Shaping a minibinder against ribosomal protein uL24

The surface in question is a stretch of strands and loops on uL24, a protein of the bacterial large ribosomal subunit. Like many exposed protein surfaces, it mixes charged, polar and greasy side chains. The binder is a 63-residue miniprotein with two helices joined by a loop.

The target sequence is: MPAPERRTRNSKFGTRNSTMNKLHVKEGDRVRVTAGNSKGEEGKILKVFRKKERVIVEGVNVRVRHVKPNQTHRQGARLEQEQPIHVSNVMPLDSDGEPTRVGRKRIENPDTGKGQWVRYAKTTGEELD

The starting binder is: QYYEDDEELFYYLIYNYREYLRYYFYYLEFDDEDDEEARELYRKYERYYREFERLYREYQRRQ

Predicted structure:
């Protein structure tokens, strides 16, 4: 049996670890598209790609594909899939349904009594998390 | 899973194909194949593709 793999790190030969991009939006946020070809559309964020800073928004930037999975089945299938858009083109919606910039503040976690960082809507001051 | 009705079988065949494409394109958003999220997306892509293949072969058999 091969020996367990050992982890080593040497700062002289060290790699810079991955960059963690801080984004104003999260999965589940309702957003409005503020720029680009889908400007004015709204939807829920289904997926966030943090490194490329892109998101999938439900019902936004939809591409239609045609599928014929069987040559003897002449009726094809029509598939609709949201394509990614850049996060700079979206803003989360506040409780009034208006696009808002996001601030961060520290609050006490009611379950543990420890502080934690949460997002809030700058338009209303209400928490988004 | 076994589907008795050809219409139902075709529905799930297409459903699995759609999910396979969804997760494949999500996976393509990652540059690093070793990223944990990328690996999970790839596993979902594989599972849906295998189920699609299974259903596709069954659909063809019934023709």
């Amino acid at each position: 049996m091969p020996a367990p793999e050992r982890r080593t790190r040497n700062s002289k030969f060290g790699t810079r670890n991955s960059t963690m991009n801080k984004l104003h939006v999260k999965e589940g946020d309702r957003v409005r598209v503020t720029a680009g070809n889908s400007k004015g559309e709204e939807g829920k964020i289904l997926k966030v790609f943090r490194k490329k800073e892109r998101v999938i928004v439900e019902g936004v930037n939809v591409r239609v594909r045609h599928v014929k999975p069987n040559q003897t089945h002449r009726q094809g299938a029509r598939l609709e899939q949201e394509q990614p858009i850049h996060v700079s083109n979206v803003m989360p919606l506040d409780s009034d349904g208006e696009p808002t910039r996001v601030g961060r503040k520290r609050i006490e976690n009611p379950d543990t009594g420890k502080g934690q960082w949460v997002r809030y809507a700058k338009t209303t001051g209400e928490e988004l998390d | 899973q076994y589907y008795e009705d050809d219409e139902e079988l075709f529905y799930y065949l297409i459903y699995n194909y759609r999910e396979y494409l969804r997760y494949y394109f999500y996976y393509l958003e990652f540059d690093d194949e070793d990223d944990e999220e990328a690996r999970e997306l790839y596993r979902k892509y594989e599972r849906y593709y295998r189920e699609f293949e299974r259903l596709y072969r069954e659909y063809q058999r019934r023709q």

Every structure and every effect on binding here is computed, not measured. Each round makes a swap or a pair of swaps in the working design, meaning the best binder so far. At first that is the starting binder, for which the prediction finds no reliable placement on the target.

Q: Round 1 changes binder glutamate 29 to leucine, in the first helix. Without a reliable placement, Glu29 has no contacts to name. Is the swap an upgrade?

A: No, it is a predicted downgrade. The variant has no settled position either, so contacts cannot explain the cost of trading an acid for a greasy side chain. The swap is dropped.

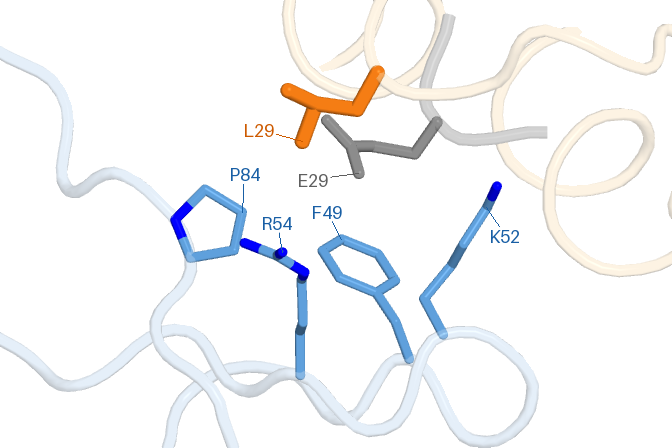
Binder glutamate 29 (gray) to leucine (orange), with target Phe49, Lys52, Arg54 and Pro84 in blue. The close-ups each come from a single predicted structure, whose polar contacts are dashed; only those that persist from model to model count as bonds in the text.

Q: Would changing the same binder residue, glutamate 29, to methionine tighten or loosen the grip on the target?

A: Loosen it, the prediction says. Methionine is more flexible than leucine, but the binder's position remains uncertain. Both swaps remove a negative charge, which hints that the charge is useful. Glu29 stays.

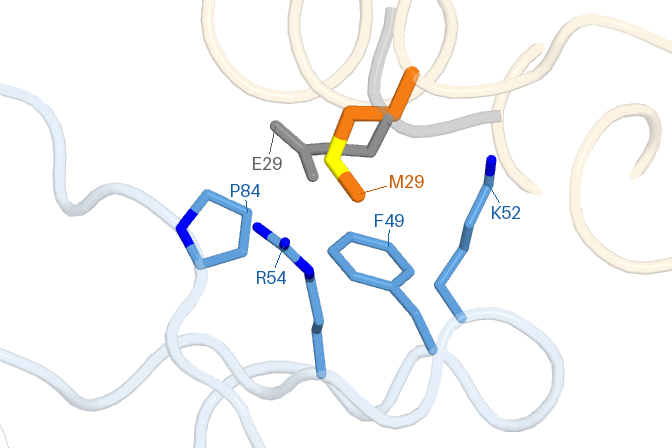
Binder glutamate 29 to methionine, with target Phe49, Lys52, Arg54 and Pro84.

Q: Round 3 changes binder glutamate 37 to glutamine, at a second-helix position with no established partners. What is the consequence for target engagement?

A: Probably weaker engagement, as modelled. Glutamine keeps roughly the same shape without the charge, but there is still no trustworthy complex to show why that matters. The working design is unchanged.

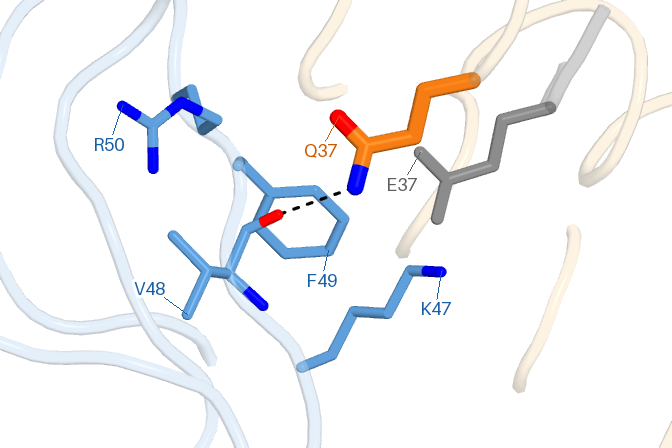
Binder glutamate 37 to glutamine, with target Lys47, Val48, Phe49 and Arg50.

Q: Round 4 combines phenylalanine 25 to tyrosine, in the binder's first helix, with glutamate 37 to glutamine. Neither old residue has dependable contacts. How should this variant rank against the working design?

A: Below it in predicted binding, and again without a clear docking position. Adding a hydroxyl to the ring at 25 does not rescue the glutamine swap, though its own effect is not isolated. Both swaps are discarded.

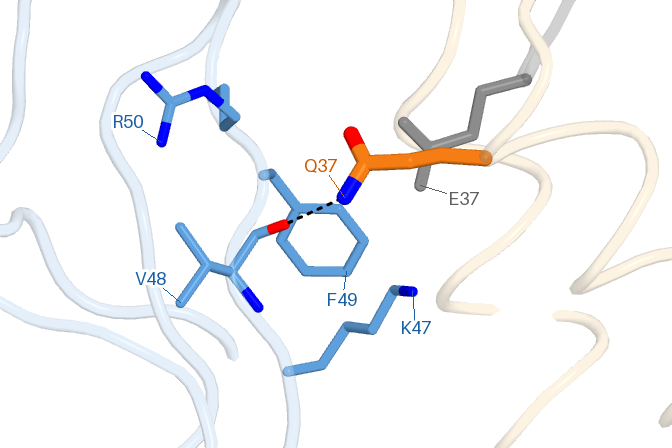
Binder glutamate 37 to glutamine in the paired variant, with target Lys47, Val48, Phe49 and Arg50.

Q: Early in the binder's first helix sits another ring with no assignable partner. Is phenylalanine 10 to tyrosine harmful or helpful to the complex?

A: Neither; it is predicted to be roughly neutral. The extra hydroxyl leaves the placement unresolved, and the working design keeps Phe10.

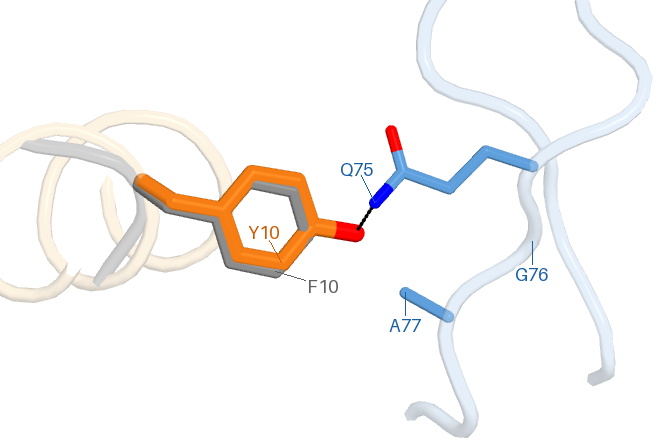
Binder phenylalanine 10 to tyrosine, with the old binder laid onto the new pose beside target Gln75, Gly76 and Ala77.

Q: Round 6 changes binder tyrosine 26 to lysine, at a first-helix position whose contacts are also unknown. What happens to complex formation?

A: It is predicted to be disfavored, and the swap is dropped. A flexible, positive side chain may be a poor replacement for a ring against a target rich in lysine and arginine, but no reliable structure backs that guess.

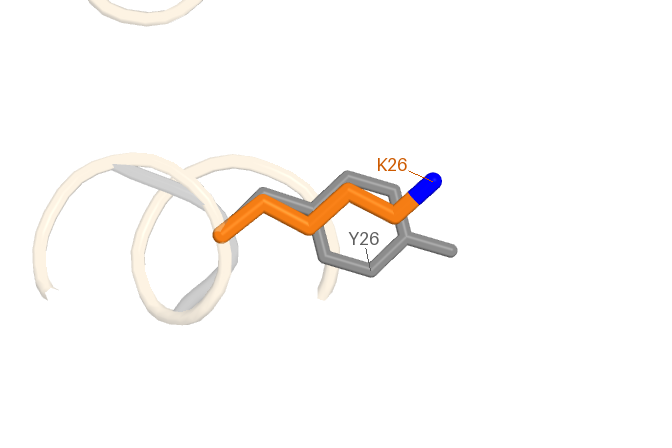
Binder tyrosine 26 to lysine, with the old binder laid onto the new pose and no target residue near enough to draw.

Q: Round 7 stays at that binder position, changing tyrosine 26 to tryptophan. Is this an upgrade?

A: Yes, a large predicted upgrade, and the binder now docks in a well-defined way. Trp26 rests against target Lys47, Phe49 and Ile56, all on strands. Its broad double ring probably covers this patch better than tyrosine or lysine can, meeting two hydrophobic residues and perhaps the hydrocarbon stem of Lys47. This becomes the working design.

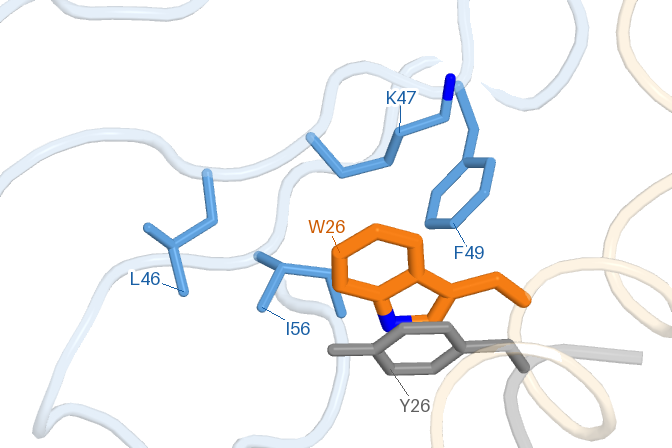
Binder tyrosine 26 to tryptophan, with target Leu46, Lys47, Phe49 and Ile56.

Q: Binder Glu29 now lies against target Phe49, forms a salt bridge with Arg54 and makes a backbone hydrogen bond to Lys52. In this setting, would glutamate 29 to methionine tighten or loosen the grip?

A: Loosen it sharply, in the prediction, and the defined docking is lost. Methionine can offer packing but cannot pair with arginine's charge. The salt bridge is therefore the likely missing piece, which also fits both earlier swaps here. Glu29 stays.

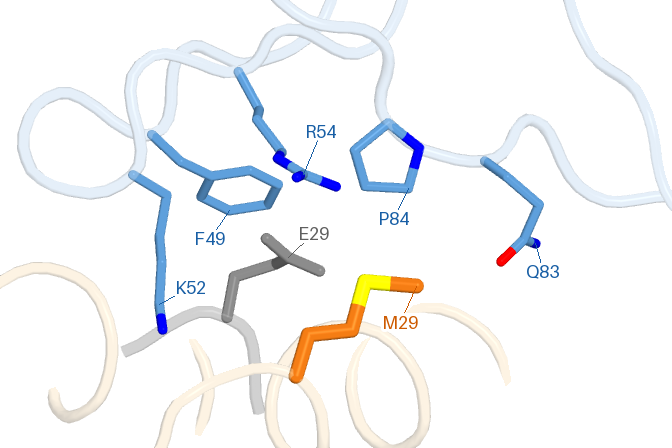
Binder glutamate 29 to methionine, with target Phe49, Lys52, Arg54, Gln83 and Pro84.

Q: Phe30, in the binder's loop, also leans on target Phe49. What does phenylalanine 30 to alanine mean for target engagement?

A: Weaker engagement is expected. Ala30 still touches Phe49, but the binder shifts. Its Glu29 gains packing with target Lys52 and Pro84, while its Asp31 loses a salt bridge to Lys52. Binder Tyr20 also loses a hydrogen bond to the backbone of target Pro2, and binder Leu21 leaves target Met1. The full ring probably helps seat the loop, and it is retained.

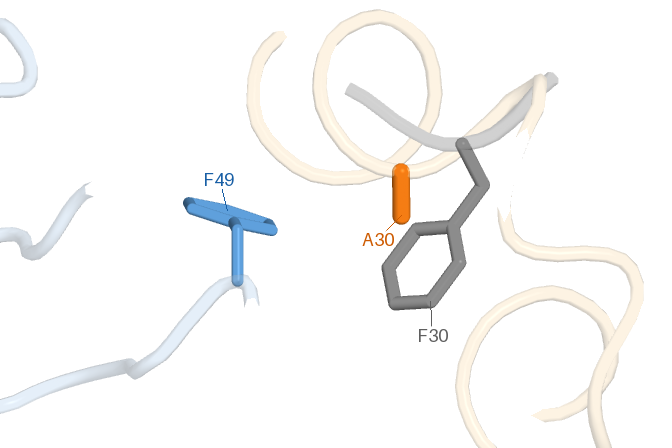
Binder phenylalanine 30 to alanine, with target Phe49.

Q: Round 10 pairs phenylalanine 30 to alanine with aspartate 35 to serine, both in the binder's loop. Phe30 contacts target Phe49, while Asp35 only grazes target Lys51. Where should this variant rank?

A: Far below the working design in predicted binding, with no dependable placement. The drop is larger than for alanine alone, suggesting that serine adds a cost in this setting, perhaps by removing negative charge near a basic target loop. Neither swap is kept.

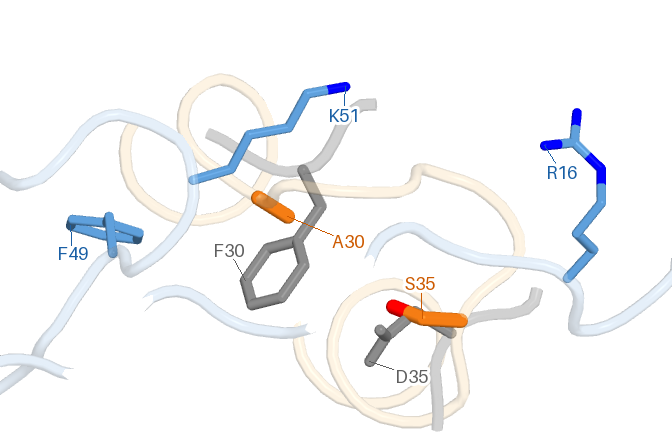
Binder phenylalanine 30 to alanine and aspartate 35 to serine, with target Arg16, Phe49 and Lys51.

Q: Leu28, in the binder's first helix, sits against target Arg7. Is leucine 28 to lysine harmful or helpful to the complex?

A: Harmful, as computed. Lys28 only brushes target Lys52, and binder Tyr45 loses its hydrogen bond to the backbone of target Glu5. Leucine can lie along an arginine's stem, whereas lysine probably brings charge repulsion. Leu28 stays.

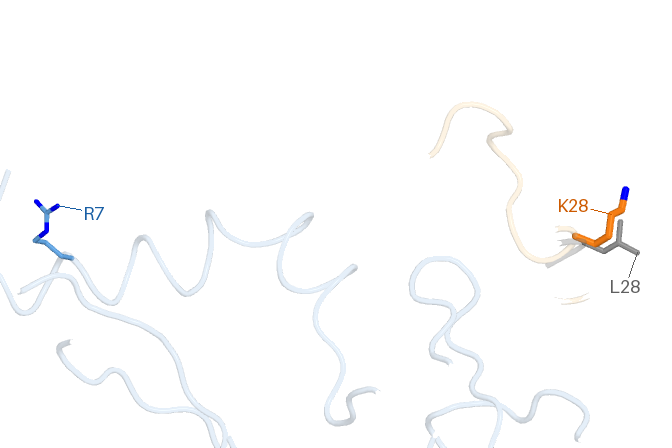
Binder leucine 28 to lysine, with target Arg7.

Q: Round 12 changes tyrosine 24 to phenylalanine in the binder's first helix and tyrosine 59 to asparagine in its second. Tyr24 skims target Pro2, and Tyr59 rests on target His73. What happens to complex formation?

A: It is predicted to be strongly disfavored, and the docking becomes uncertain. Losing the ring against His73 is a plausible cause, since asparagine offers much less surface, but the effects of the two swaps cannot be separated. Both tyrosines remain.

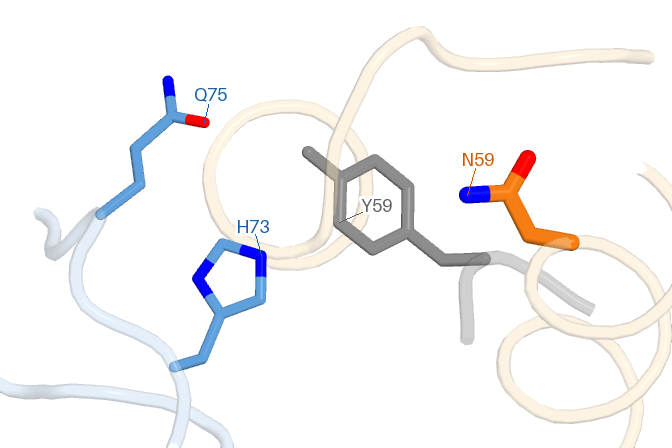
Binder tyrosine 59 to asparagine, with the variant laid onto the earlier design's pose beside target His73 and Gln75.

Q: Binder Asp31, in the loop, forms a salt bridge with target Lys52. Binder Glu37 forms one with target Lys47, though it also sits near the like charge of target Glu27. Is aspartate 31 to asparagine plus glutamate 37 to arginine an upgrade?

A: No, it is a large predicted downgrade, leaving no reliable complex. Arginine might have suited Glu27, but together the swaps remove the acidic partners of two target lysines. That probably outweighs any benefit, although neither swap can be blamed alone. Both are dropped.

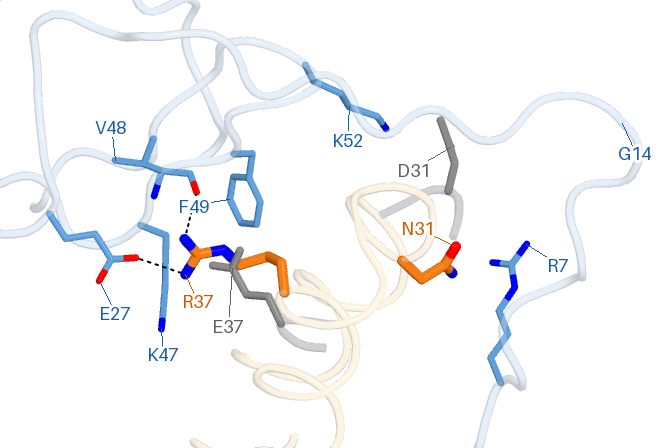
Binder aspartate 31 to asparagine and glutamate 37 to arginine, with target residues including Glu27, Lys47, Phe49 and Lys52.

Q: Phe25, in the binder's first helix, lies against target Arg65. Would phenylalanine 25 to leucine tighten or loosen the grip?

A: Tighten it, according to the prediction. Leu25 nestles against target Gln81, Gln83 and Pro84 as the binder shifts. Binder Leu21 moves from target Met1 to Arg65 and gains a backbone hydrogen bond to Gln81. On target Pro69, binder Phe10 takes over from Ile14, and binder Tyr20 gives up its bond to target Pro2. The smaller side chain seems to let the helix settle better along the strands. Leu25 joins the working design.

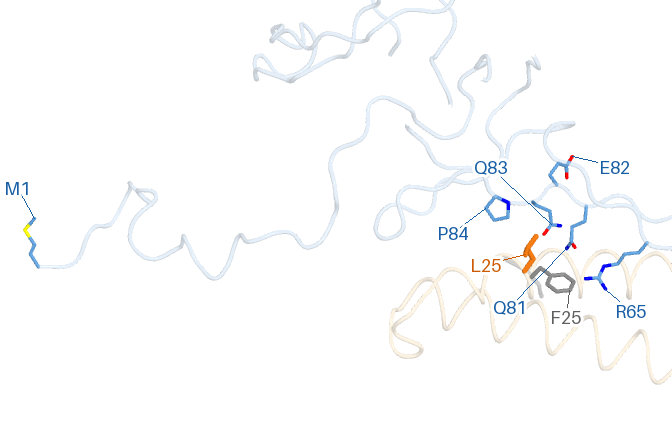
Binder phenylalanine 25 to leucine, with target residues including Arg65, Gln81, Gln83 and Pro84.

Q: Round 15 changes glutamate 19 to leucine in the binder's first helix and glutamine 60 to methionine in its second. Neither old residue touches the target consistently. What is the consequence for engagement?

A: Probably stronger engagement, as modelled. Met60 meets target Pro69, while Leu19 has no lasting contact. The binder shifts again: its Phe10 reaches target Gly76, its Arg22 forms a salt bridge with target Glu82, and its Gln63 meets target His73, though its Leu25 leaves target Pro84. Methionine against proline's nonpolar ring is a reasonable explanation, but Leu19 could contribute indirectly. Both swaps are carried forward.

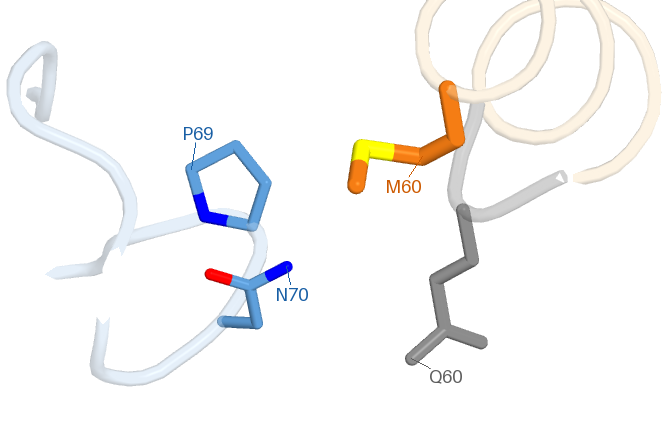
Binder glutamine 60 to methionine, with target Pro69 and Asn70.

Q: Binder Glu29 now touches target Phe49 and Pro84 and still pairs with Arg54. How should glutamate 29 to tryptophan rank against the working design?

A: Far below it in predicted binding, with the placement no longer trustworthy. The large ring may crowd the site, but what it shares with leucine and methionine is the lack of a negative charge for Arg54. Glu29 stays.

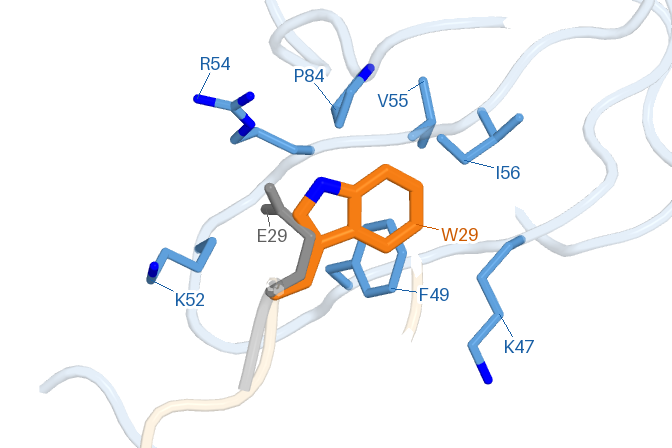
Binder glutamate 29 to tryptophan, with the variant laid onto the earlier design's pose near target Phe49, Lys52, Arg54 and Pro84.

The best design overall is the one from round 15. It carries glutamate 19 to leucine, phenylalanine 25 to leucine, tyrosine 26 to tryptophan and glutamine 60 to methionine. It is predicted to bind far better than the start, with a confidently modelled interface.

Its sequence is: QYYEDDEELFYYLIYNYRLYLRYYLWYLEFDDEDDEEARELYRKYERYYREFERLYREYMRRQ

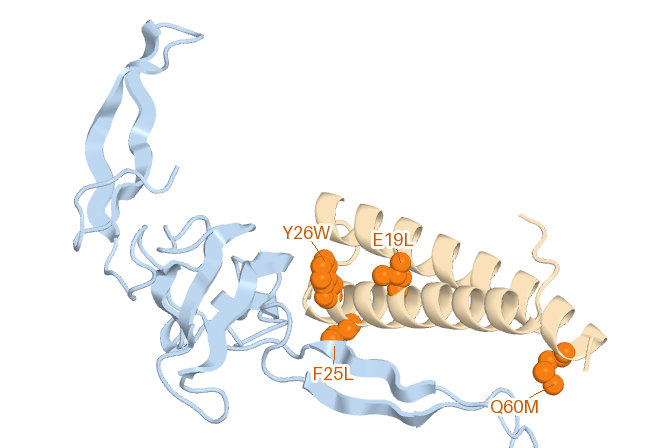
The whole final complex, with the target in pale blue, the binder in pale orange and side chains that differ from the start as orange spheres.

So what does this target want? Above all, the predictions favor a large aromatic at binder position 26, where tryptophan covers target Leu46, Lys47, Phe49 and Ile56, supported by binder Phe30. Around that patch they favor acids facing the target's basic residues: binder Glu29 for Arg54, Asp31 for Lys52 and Glu37 for Lys47. The evidence is clearest for Glu29.

Further along, they prefer leucine to phenylalanine at binder position 25, with binder Leu21 on target Arg65 and binder Arg22 paired with target Glu82. Binder Ile14 and Tyr17 cover target Ala77 and Leu79. The target loop bearing Pro69 and His73 takes rings and nonpolar side chains from binder Phe10, Tyr56, Tyr59 and Met60, with both tyrosines adding hydrogen bonds, though their individual contributions are not established.

The predictions argue against hydrophobic replacements at binder position 29, lysine at 26 or 28, trimming Phe30 to alanine, and stripping acids from in and around the binder's loop.